# Redesigning an antibody against a Methanolobus sulfur transfer protein

The target is a sulfur transfer protein involved in thiamine biosynthesis, from Methanolobus.

Target sequence: MNVILPNGDIQELAMGPLTVVELLQHLGISLGEVLVSKNKCIIPEDSILENGDNVRIMQVIFGG

Starting antibody Fv, with heavy (H:) and light (L:) chains each numbered sequentially: VH: QVQLQESGPGLVKPSETLSLTCAVSGYSISSGYLWGWIRQPPGKGLEWIGSIYRVRYLFYNPSLKSRVTISVDTSKNQFSLKLSSVTAADTAVYYCAGLTFPDWTPHNWGQGTLVTVSS VL: QSVLTQPPSVSAAPGQKVTISCSGSSSNIGIDGVSWYQQLPGTAPKLLIYDDNKRPSGIPDRFSGSKSGTSATLGITGLQTGDEADYYCGTRDTRDNLVFGGGTKLEIK

Predicted complex (target, then binder):
Amino acid sequence: MNVILPNGDIQELAMGPLTVVELLQHLGISLGEVLVSKNKCIIPEDSILENGDNVRIMQVIFGG
Amino acid sequence: QVQLQESGPGLVKPSETLSLTCAVSGYSISSGYLWGWIRQPPGKGLEWIGSIYRVRYLFYNPSLKSRVTISVDTSKNQFSLKLSSVTAADTAVYYCAGLTFPDWTPHNWGQGTLVTVSS
Amino acid sequence: QSVLTQPPSVSAAPGQKVTISCSGSSSNIGIDGVSWYQQLPGTAPKLLIYDDNKRPSGIPDRFSGSKSGTSATLGITGLQTGDEADYYCGTRDTRDNLVFGGGTKLEIK
């Protein structure tokens, strides 16, 4: 899978299949700090990522 | 048909906070799209300020991040910009916009409002 | 300094065609869809093209977009005096910033 990290760097990872939570844990990224998309669709943390997916991890701030 | 209209003071003193509101009509602001602010200094180009996704998730231009607050009032169908500690460099026409997901394209633009920072 | 590079101006006669270029990088145009905006004097920008080559409803087909690698092109055919405006490209970068070109002034002579 191709992963765009919050800092804008692109990594190629062959870790699939795994959940969003598992990917974030591997990368040391907190669930509460990001949104994740798979193939341009924002997906929940229990969604499955596969090799060949285009993944984007977006730094966010919670508003209010 | 979505329409956006900016409002707020046209003149702000240096070091104070610029505060603008965008009223959205023809569409519910909470329906899961991206809403943002873009500015244009007179005679210059476009600069993205920040956006809010699904009324919860905020994205800010890093060069402005420490000074920017974007908020939503869903009961009034409005979103707002506050830009703190303004200087003359913040003089610009300020646009609110509806951005389309997933590409973050400003599809709908307000008319723009000039904010002048001057003593 | 603009993240995306556009020529400062282009000119052509009525009825002719023109292209406006937009140069970026693998961290913006190379990854994300390109949009184009028309700004008539004294007005807000108006979306002409999104996702590289798509037109929103109401934009005539004489406006077209294309992308090759890290460069994008706006094409305008059948030029009219009402097309005299500033044109901006825009896209999203890999840090989730919305970035714009510096603008191109189209002059109709």
């Amino acid at each position: 899978m191709n992963v765009i990290l919050p800092n804008g760097d692109i990594q190629e990872l062959a870790m699939g299949p795994l959940t969003v939570v598992e990917l974030l844990q591997h990368l040391g990224i907190s669930l509460g700090e990001v949104l994740v998309s798979k193939n341009k669709c924002i997906i929940p943390e229990d969604s499955i990522l596969e090799n060949g997916d285009n993944v984007r991890i977006m730094q966010v701030i919670f508003g209010g | 048909q979505v329409q956006l209209q900016e409002s707020g003071p046209g003149l702000v003193k240096p070091s104070e906070t610029l505060s603008l509101t965008c009223a959205v009509s023809g569409y519910s602001i909470s329906s899961g799209y991206l809403w943002g602010w873009i500015r244009q200094p007179p005679g210059k180009g476009l600069e993205w300020i920040g956006s809010i996704y699904r009324v919860r998730y905020l994205f800010y231009n890093p060069s402005l991040k420490s000074r920017v607050t974007i908020s939503v009032d869903t009961s009034k169908n409005q979103f707002s910009l506050k830009l703190s500690s303004v200087t003359a460099a913040d003089t610009a026409v300020y646009y609110c916009a509806g951005l389309t997901f997933p590409d973050w394209t400003p599809h709908n633009w307000g008319q723009g409002t000039l904010v002048t920072v001057s003593s | 300094q603009s993240v995306l590079t556009q020529p400062p101006s282009v000119s052509a006669a009525p009825g002719q065609k023109v292209t406006i270029s937009c140069s970026g990088s693998s961290s913006n145009i190379g990854i994300d869809g390109v949009s184009w905006y028309q700004q008539l004097p004294g007005t807000a920008p108006k979306l002409l093209i999104y996702d590289d080559n798509k037109r929103p409803s109401g934009i005539p087909d004489r406006f077209s977009g294309s992308k090759s690698g890290t460069s994008a092109t706006l094409g305008i055919t059948g030029l009219q005096t009402g097309d005299e405006a500033d044109y901006y490209c825009g896209t999203r970068d890999t840090r989730d910033n919305l970035v714009f070109g510096g603008g191109t002034k189209l002059e109709i002579k």

Every structure and binding verdict here comes from computation rather than measurement.

## Round 1: H:Tyr53Phe and L:Arg92Tyr

H:Tyr53, in CDR-H2, rests against target Leu35 and Ile42. L:Arg92, in CDR-L3, lies against target Arg56 despite their matching charges. Does this variant hold the target more tightly?

Prediction: Seemingly not; its grip loosens.

H:Phe53 keeps the same neighbours, but L:Tyr92 only grazes Arg56, and H:Pro102 leaves target Lys40. Lost packing may outweigh any relief from repulsion. The starting antibody remains the working design.

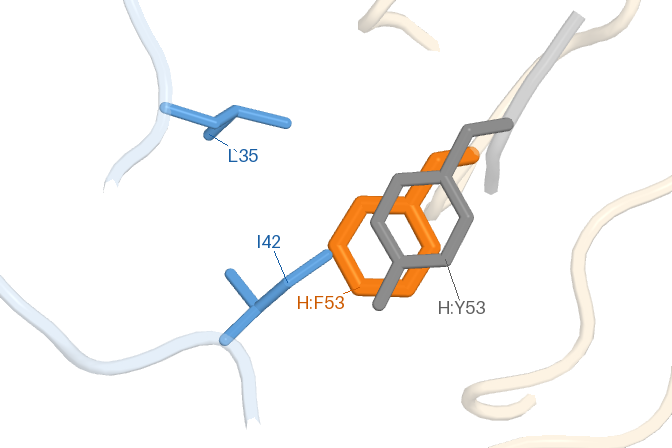
H:Tyr53Phe beside target Leu35 and Ile42, with the old side chain gray, the new one orange and target residues blue. The close-ups each come from a single predicted structure, whose polar contacts are dashed; some don't hold up in repeat predictions, and the text doesn't count them.

## Round 2: L:Arg92Gly and L:Arg95Lys

Within CDR-L3, L:Arg92 meets target Arg56 and L:Arg95 meets target Asn7. What do these changes mean for binding?

Prediction: Reduced binding.

L:Lys95 still reaches Asn7, while L:Gly92 has no lasting contact. Both replacements of L:Arg92 have accompanied setbacks, suggesting its long side chain is useful, though neither came alone. Neither change is kept.

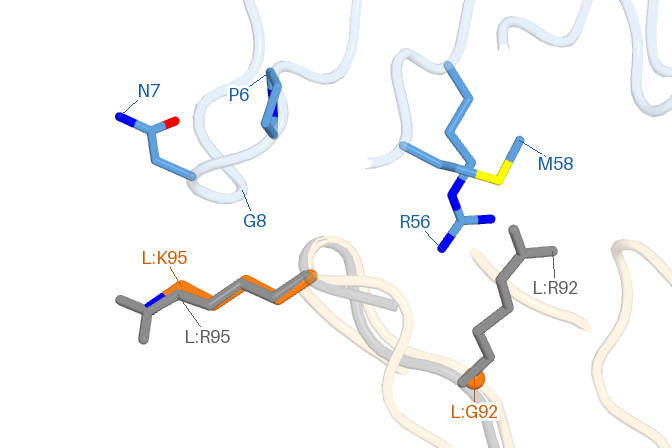
L:Arg95Lys and L:Arg92Gly near target Asn7 and Arg56.

## Round 3: H:Tyr57Gly and H:Phe59Asp

In CDR-H2, H:Tyr57 covers target Leu35, Val60 and Phe62, and H:Phe59 also touches Val60. Do these changes improve binding?

Prediction: No, it binds far worse.

The antibody cannot be placed reliably on the target. Stripping away both rings and putting a charge beside a greasy patch probably removes essential hydrophobic contact. The working design stands.

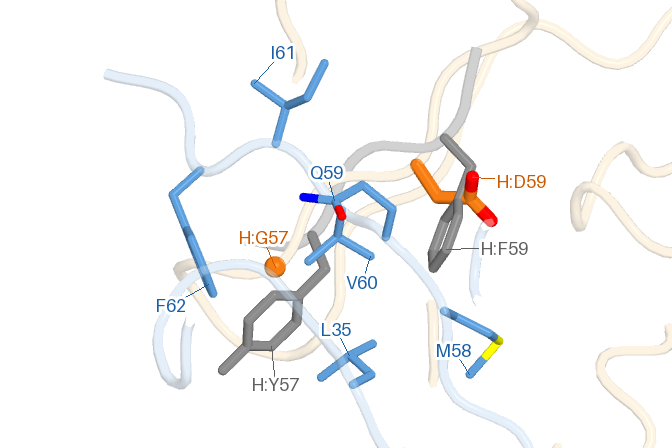
H:Tyr57Gly and H:Phe59Asp with target Leu35, Val60 and Phe62.

## Round 4: H:Leu58Pro and L:Asp93Glu

H:Leu58 makes a backbone-to-backbone hydrogen bond with target Ile61 and touches Ile61 and Gly63. L:Asp93 has a backbone hydrogen bond with target Arg56. True or false: this pair weakens binding?

Prediction: True, it becomes much weaker.

No dependable binding arrangement emerges. Proline lacks a backbone NH and restricts the chain's shape, so it plausibly disrupts the pairing with Ile61, although L:Glu93 may contribute. Both changes are dropped.

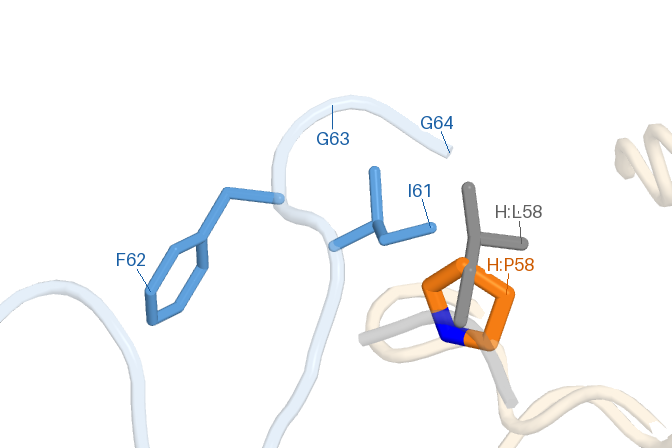
H:Leu58Pro alongside target Ile61 through Gly64.

## Round 5: H:Arg56Glu, H:Phe101Glu and H:Pro102Lys

H:Arg56 hydrogen-bonds to target Gly63, backbone to backbone. In CDR-H3, H:Phe101 sits against target Ile42 and H:Pro102 against target Lys40. Is the hold any tighter?

Prediction: Seemingly yes, and by a wide margin.

H:Glu56 preserves the backbone bond. H:Glu101 still touches Ile42 and adds a hydrogen bond to its backbone, while H:Lys102 just brushes target Lys40 and Cys41. Elsewhere, L:Asp51 gains a salt bridge to Lys40. These polar links may suit this partly charged loop, but no single change can claim the credit. All three enter the working design.

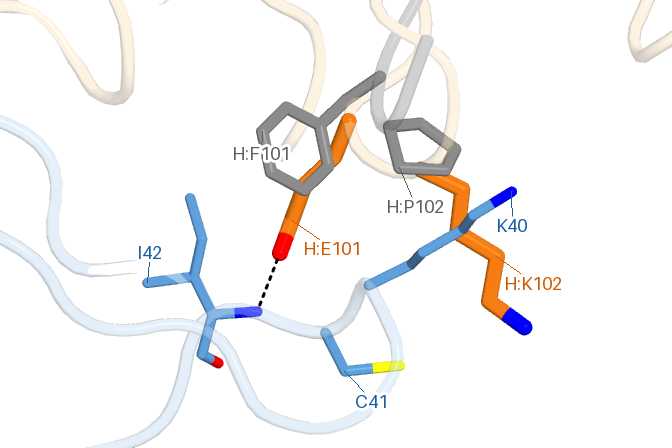
H:Phe101Glu and H:Pro102Lys beside target Lys40, Cys41 and Ile42.

## Round 6: H:Val55Ile, H:Phe59Ile and L:Asp32Gly

H:Val55 skims target Gly63 and Gly64, and H:Phe59 now contacts target Met58 and Val60. L:Asp32, in CDR-L1, forms a salt bridge with target Arg56. What is the consequence for binding?

Prediction: Greatly reduced binding.

The modelled complex becomes uncertain. Glycine cannot make the salt bridge, and isoleucine lacks phenylalanine's broad face; either could be responsible. Nothing carries forward.

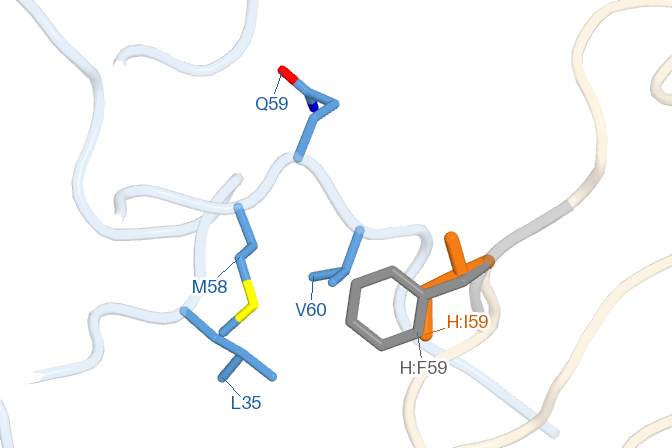
H:Phe59Ile near target Met58 and Val60.

## Round 7: H:Tyr53Asp, H:Glu56Leu and L:Ile31Asn

H:Tyr53 leans on target Leu35 and Ile42, H:Glu56 pairs with the backbone of target Gly63, and L:Ile31 lightly touches target Ile4 and Ile10. Does this trio bind better?

Prediction: No, binding drops sharply.

There is no trustworthy pose to inspect. A small, charged aspartate seems a poor substitute for a ring against hydrophobic side chains, though the other changes cloud the picture. The working design is unchanged.

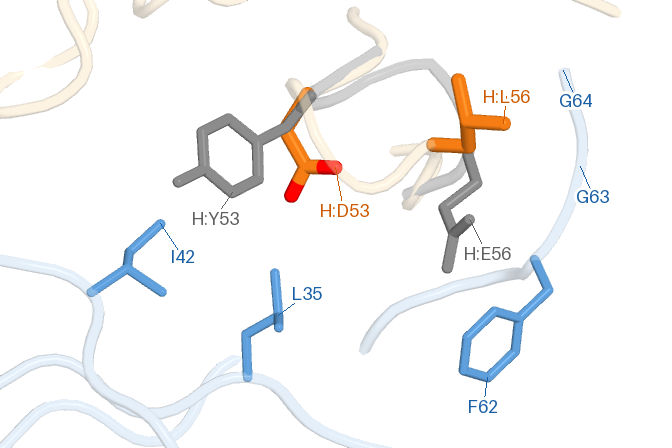
H:Tyr53Asp and H:Glu56Leu, overlaid on the earlier design's pose, near target Leu35, Ile42 and Gly63.

## Round 8: H:Tyr57Trp and H:Leu58Gln

H:Tyr57 spans target Leu35, Val60 and Phe62, while H:Leu58 lies along target Ile61 and Gly63. True or false: these changes make a weaker binder?

Prediction: True, it becomes weaker.

H:Trp57 loses Phe62. H:Gln58 retains the backbone bond to Ile61 and adds a hydrogen bond to Gly63's backbone, but gives up leucine's packing. The extra bond apparently cannot repay those losses, and both changes are set aside.

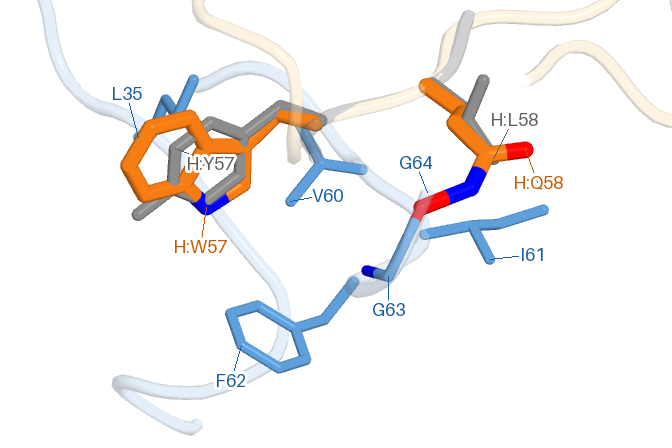
H:Leu58Gln and H:Tyr57Trp with target Leu35 and Val60 through Gly64.

## Round 9: H:Tyr57Phe and H:Glu101Phe

H:Tyr57 sits on the target's Leu35, Val60 and Phe62 patch, and H:Glu101 touches target Ile42 and bonds to its backbone. Does the grip tighten?

Prediction: Seemingly not; it loosens.

H:Phe57 loses Val60. H:Phe101 contacts Ile42 and target Met58 but cannot supply the hydrogen bond. H:Trp104 loses its own contact with Met58, and L:Asp51's bridge to target Lys40 disappears. The restored ring may simply compete with H:Trp104. Neither change stays.

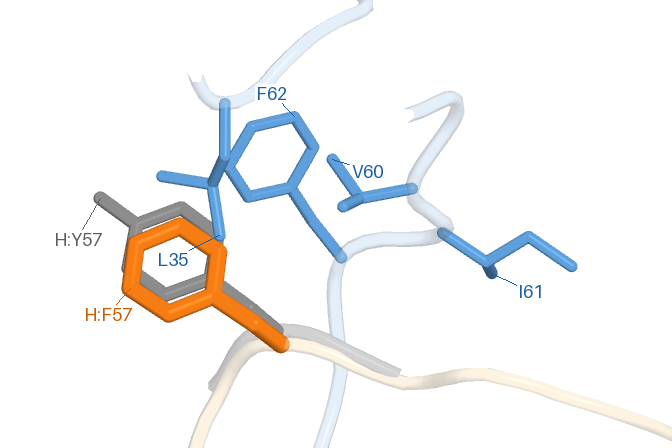
H:Tyr57Phe against target Leu35, Val60 and Phe62.

## Round 10: H:Lys102Trp and L:Asp51Gln

H:Lys102 sits at the fringe of target Lys40 and Cys41, while L:Asp51, in CDR-L2, forms a salt bridge with Lys40. How does binding respond?

Prediction: Reduced binding.

H:Trp102 only skims Lys40, and neutral L:Gln51 makes no persistent contact. The likely cost is a lost charge pair, with little packing to show for the added bulk. The working design stays put.

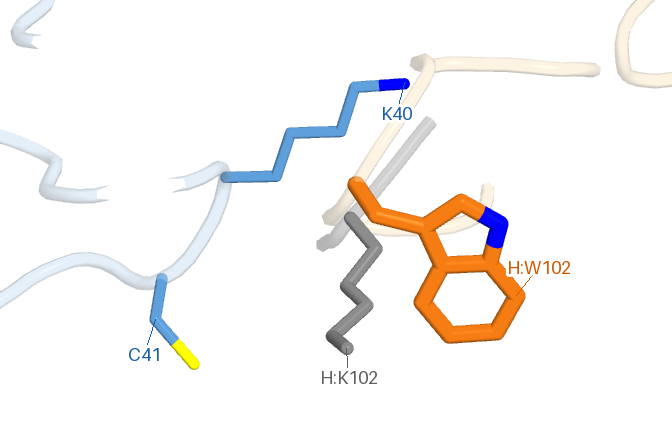
H:Lys102Trp next to target Lys40 and Cys41.

## Round 11: H:Tyr57Phe and H:Glu101Trp

Again the starting points are H:Tyr57, on target Leu35, Val60 and Phe62, and H:Glu101, on target Ile42. Does this combination improve binding?

Prediction: No, it binds worse.

This time H:Phe57 keeps tyrosine's neighbours. H:Trp101 touches Ile42 and target Met58 and hydrogen-bonds to target Lys40's backbone. However, H:Trp104 again leaves Met58, L:Asp51 loses its bridge and H:Tyr53 leaves Leu35. A ring at H:101 may unsettle nearby residues, but this round and round 9 share H:Tyr57Phe, so the missing hydroxyl could also matter. Both changes are discarded.

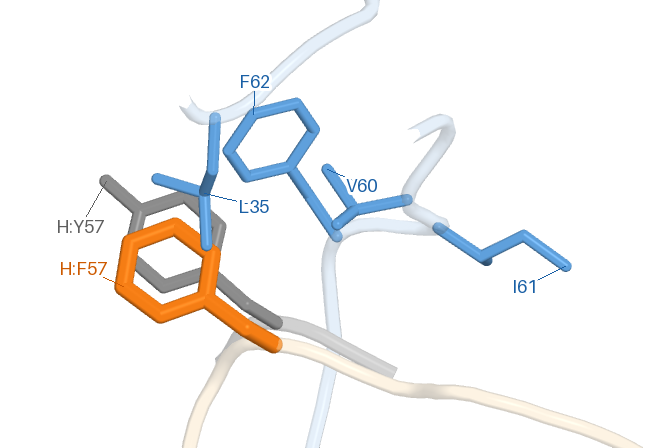
H:Tyr57Phe among target Leu35, Val60, Ile61 and Phe62.

## Round 12: H:Ile52Phe, H:Tyr53Pro and H:Tyr57Lys

H:Ile52 grazes target Gly64. H:Tyr53 and H:Tyr57 together cover target Leu35, Ile42, Val60 and Phe62. True or false: this variant binds more weakly?

Prediction: True, and substantially so.

H:Phe52 has no lasting contact, H:Pro53 keeps only Ile42, and several interactions around CDR-H3 fade. H:Lys57 reaches the same residues as tyrosine, but a flexible, charged chain probably covers them less well. None is adopted.

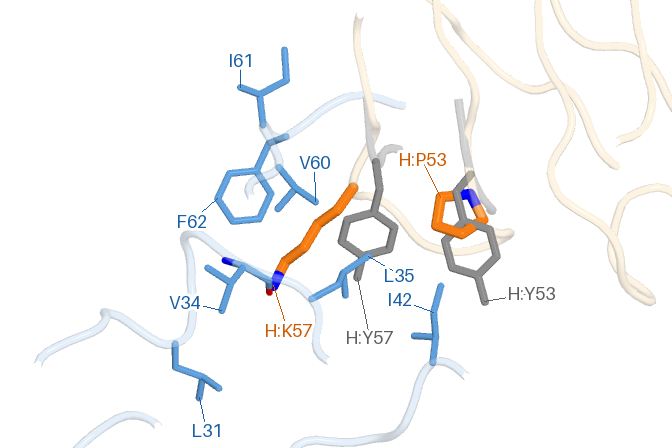
H:Tyr57Lys and H:Tyr53Pro near target Leu35, Ile42, Val60 and Phe62.

## Round 13: H:Val55Gly and H:Leu58Ala

H:Val55 lies at the edge of target Gly63 and Gly64. H:Leu58 touches target Ile61 and Gly63 and pairs with Ile61's backbone. Does the variant hold on more tightly?

Prediction: Seemingly yes.

H:Gly55 makes no regular contact. H:Ala58 keeps the backbone bond and now touches Gly64, while H:Tyr60 gains packing and a hydrogen bond with that same residue. Smaller side chains may let the target's tail settle closer, offsetting the loss of L:Asp51's salt bridge. Both changes join the working design.

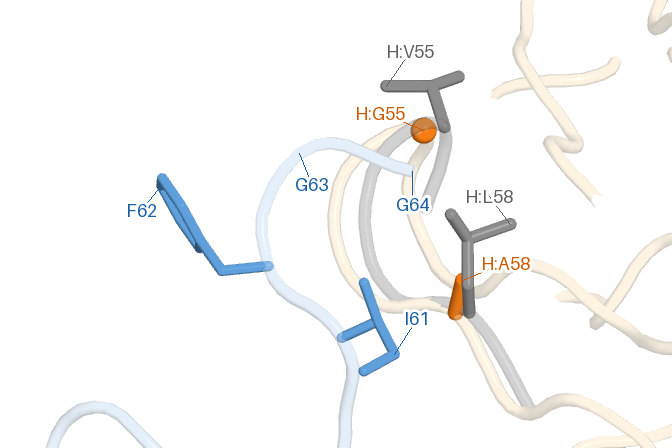
H:Leu58Ala and H:Val55Gly beside target Ile61 through Gly64.

## Round 14: H:Tyr60Trp and L:Asp32Glu

H:Tyr60, in CDR-H2, contacts target Ile61 and Gly64 and hydrogen-bonds to Gly64's backbone. L:Asp32 pairs its charge with target Arg56. What happens to binding?

Prediction: Greatly reduced binding.

L:Glu32 maintains the salt bridge, but H:Trp60 retains only Ile61. This points to tyrosine's hold on the tail, probably through its hydroxyl, although the longer acid could also strain the fit. Neither change is retained.

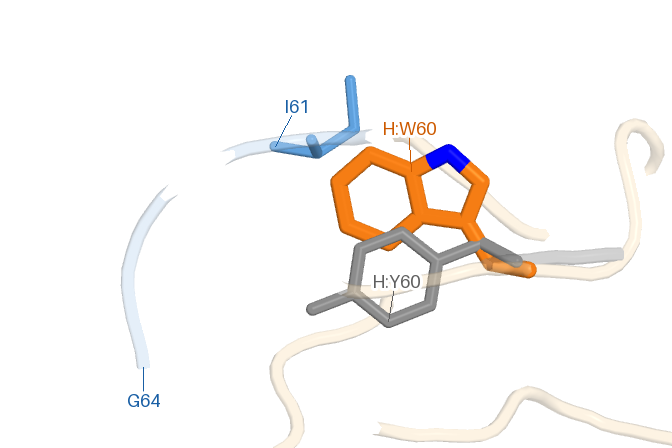
H:Tyr60Trp with target Ile61 and Gly64.

## Round 15: H:Leu99Ile and H:Thr100Asp

H:Leu99 and H:Thr100 belong to CDR-H3, and neither consistently touches the target. Does changing them improve binding?

Prediction: Yes, binding goes up.

The replacements also stay clear of the target. H:Lys102 settles against target Cys41, while H:Glu101 loses both its packing and its hydrogen bond with target Ile42. These contacts do not explain the gain, which might reflect loop shape or charge. Both changes are kept.

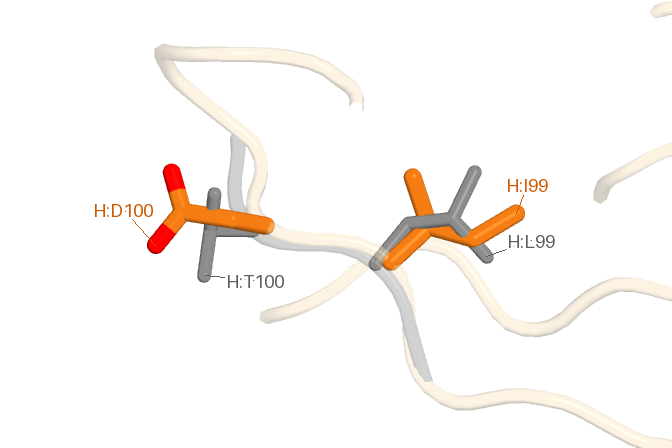
H:Leu99Ile and H:Thr100Asp, with no target residue near enough to draw.

## The resulting design

The best design combines H:Val55Gly, H:Arg56Glu, H:Leu58Ala, H:Leu99Ile, H:Thr100Asp, H:Phe101Glu and H:Pro102Lys with the original light chain. It has a confidently modelled interface and is predicted to bind far better than the starting antibody.

Final sequence: VH: QVQLQESGPGLVKPSETLSLTCAVSGYSISSGYLWGWIRQPPGKGLEWIGSIYRGEYAFYNPSLKSRVTISVDTSKNQFSLKLSSVTAADTAVYYCAGIDEKDWTPHNWGQGTLVTVSS VL: QSVLTQPPSVSAAPGQKVTISCSGSSSNIGIDGVSWYQQLPGTAPKLLIYDDNKRPSGIPDRFSGSKSGTSATLGITGLQTGDEADYYCGTRDTRDNLVFGGGTKLEIK

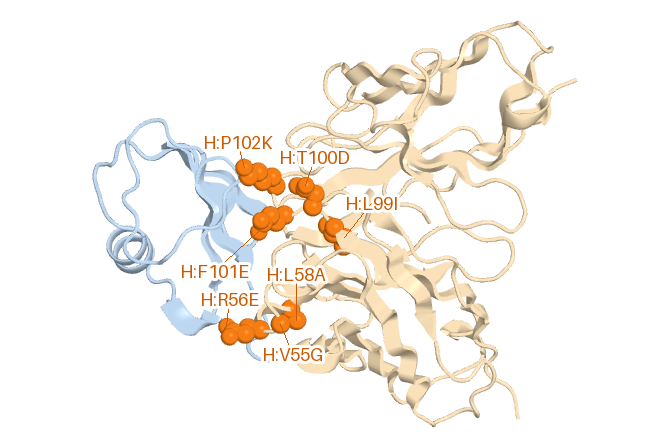
The whole final complex, with the target pale blue, the binder pale orange and side chains that differ from the start as orange spheres.

## What this target wants

The predictions favor aromatic cover for the target's hydrophobic face: tyrosines at H:53 and H:57, phenylalanine at H:59 and tryptophan at H:104, spread over Leu35, Ile42, Met58, Val60 and Phe62. Along the target's tail, they favor backbone pairing from H:56 and H:58 to Gly63 and Ile61, small residues at H:55 and H:58, and tyrosine at H:60 to hold Gly64.

On the light chain, the favored arrangement places aspartates at L:32 and L:96 against target Arg56, with L:Arg92 and L:Asp93 alongside. L:Ile31, L:Thr94 and L:Arg95 meet the target's Ile4 to Ile10 stretch. In CDR-H3, the preferred combination is H:Ile99, H:Asp100, H:Glu101 and H:Lys102, though its benefit is harder to trace to direct contacts.

The predictions argue against proline at H:53 or H:58, swapping the CDR-H2 rings for small or charged residues, and assuming tryptophan will improve on tyrosine. Since every round combined changes, these preferences are better supported for groups of residues than for any position alone.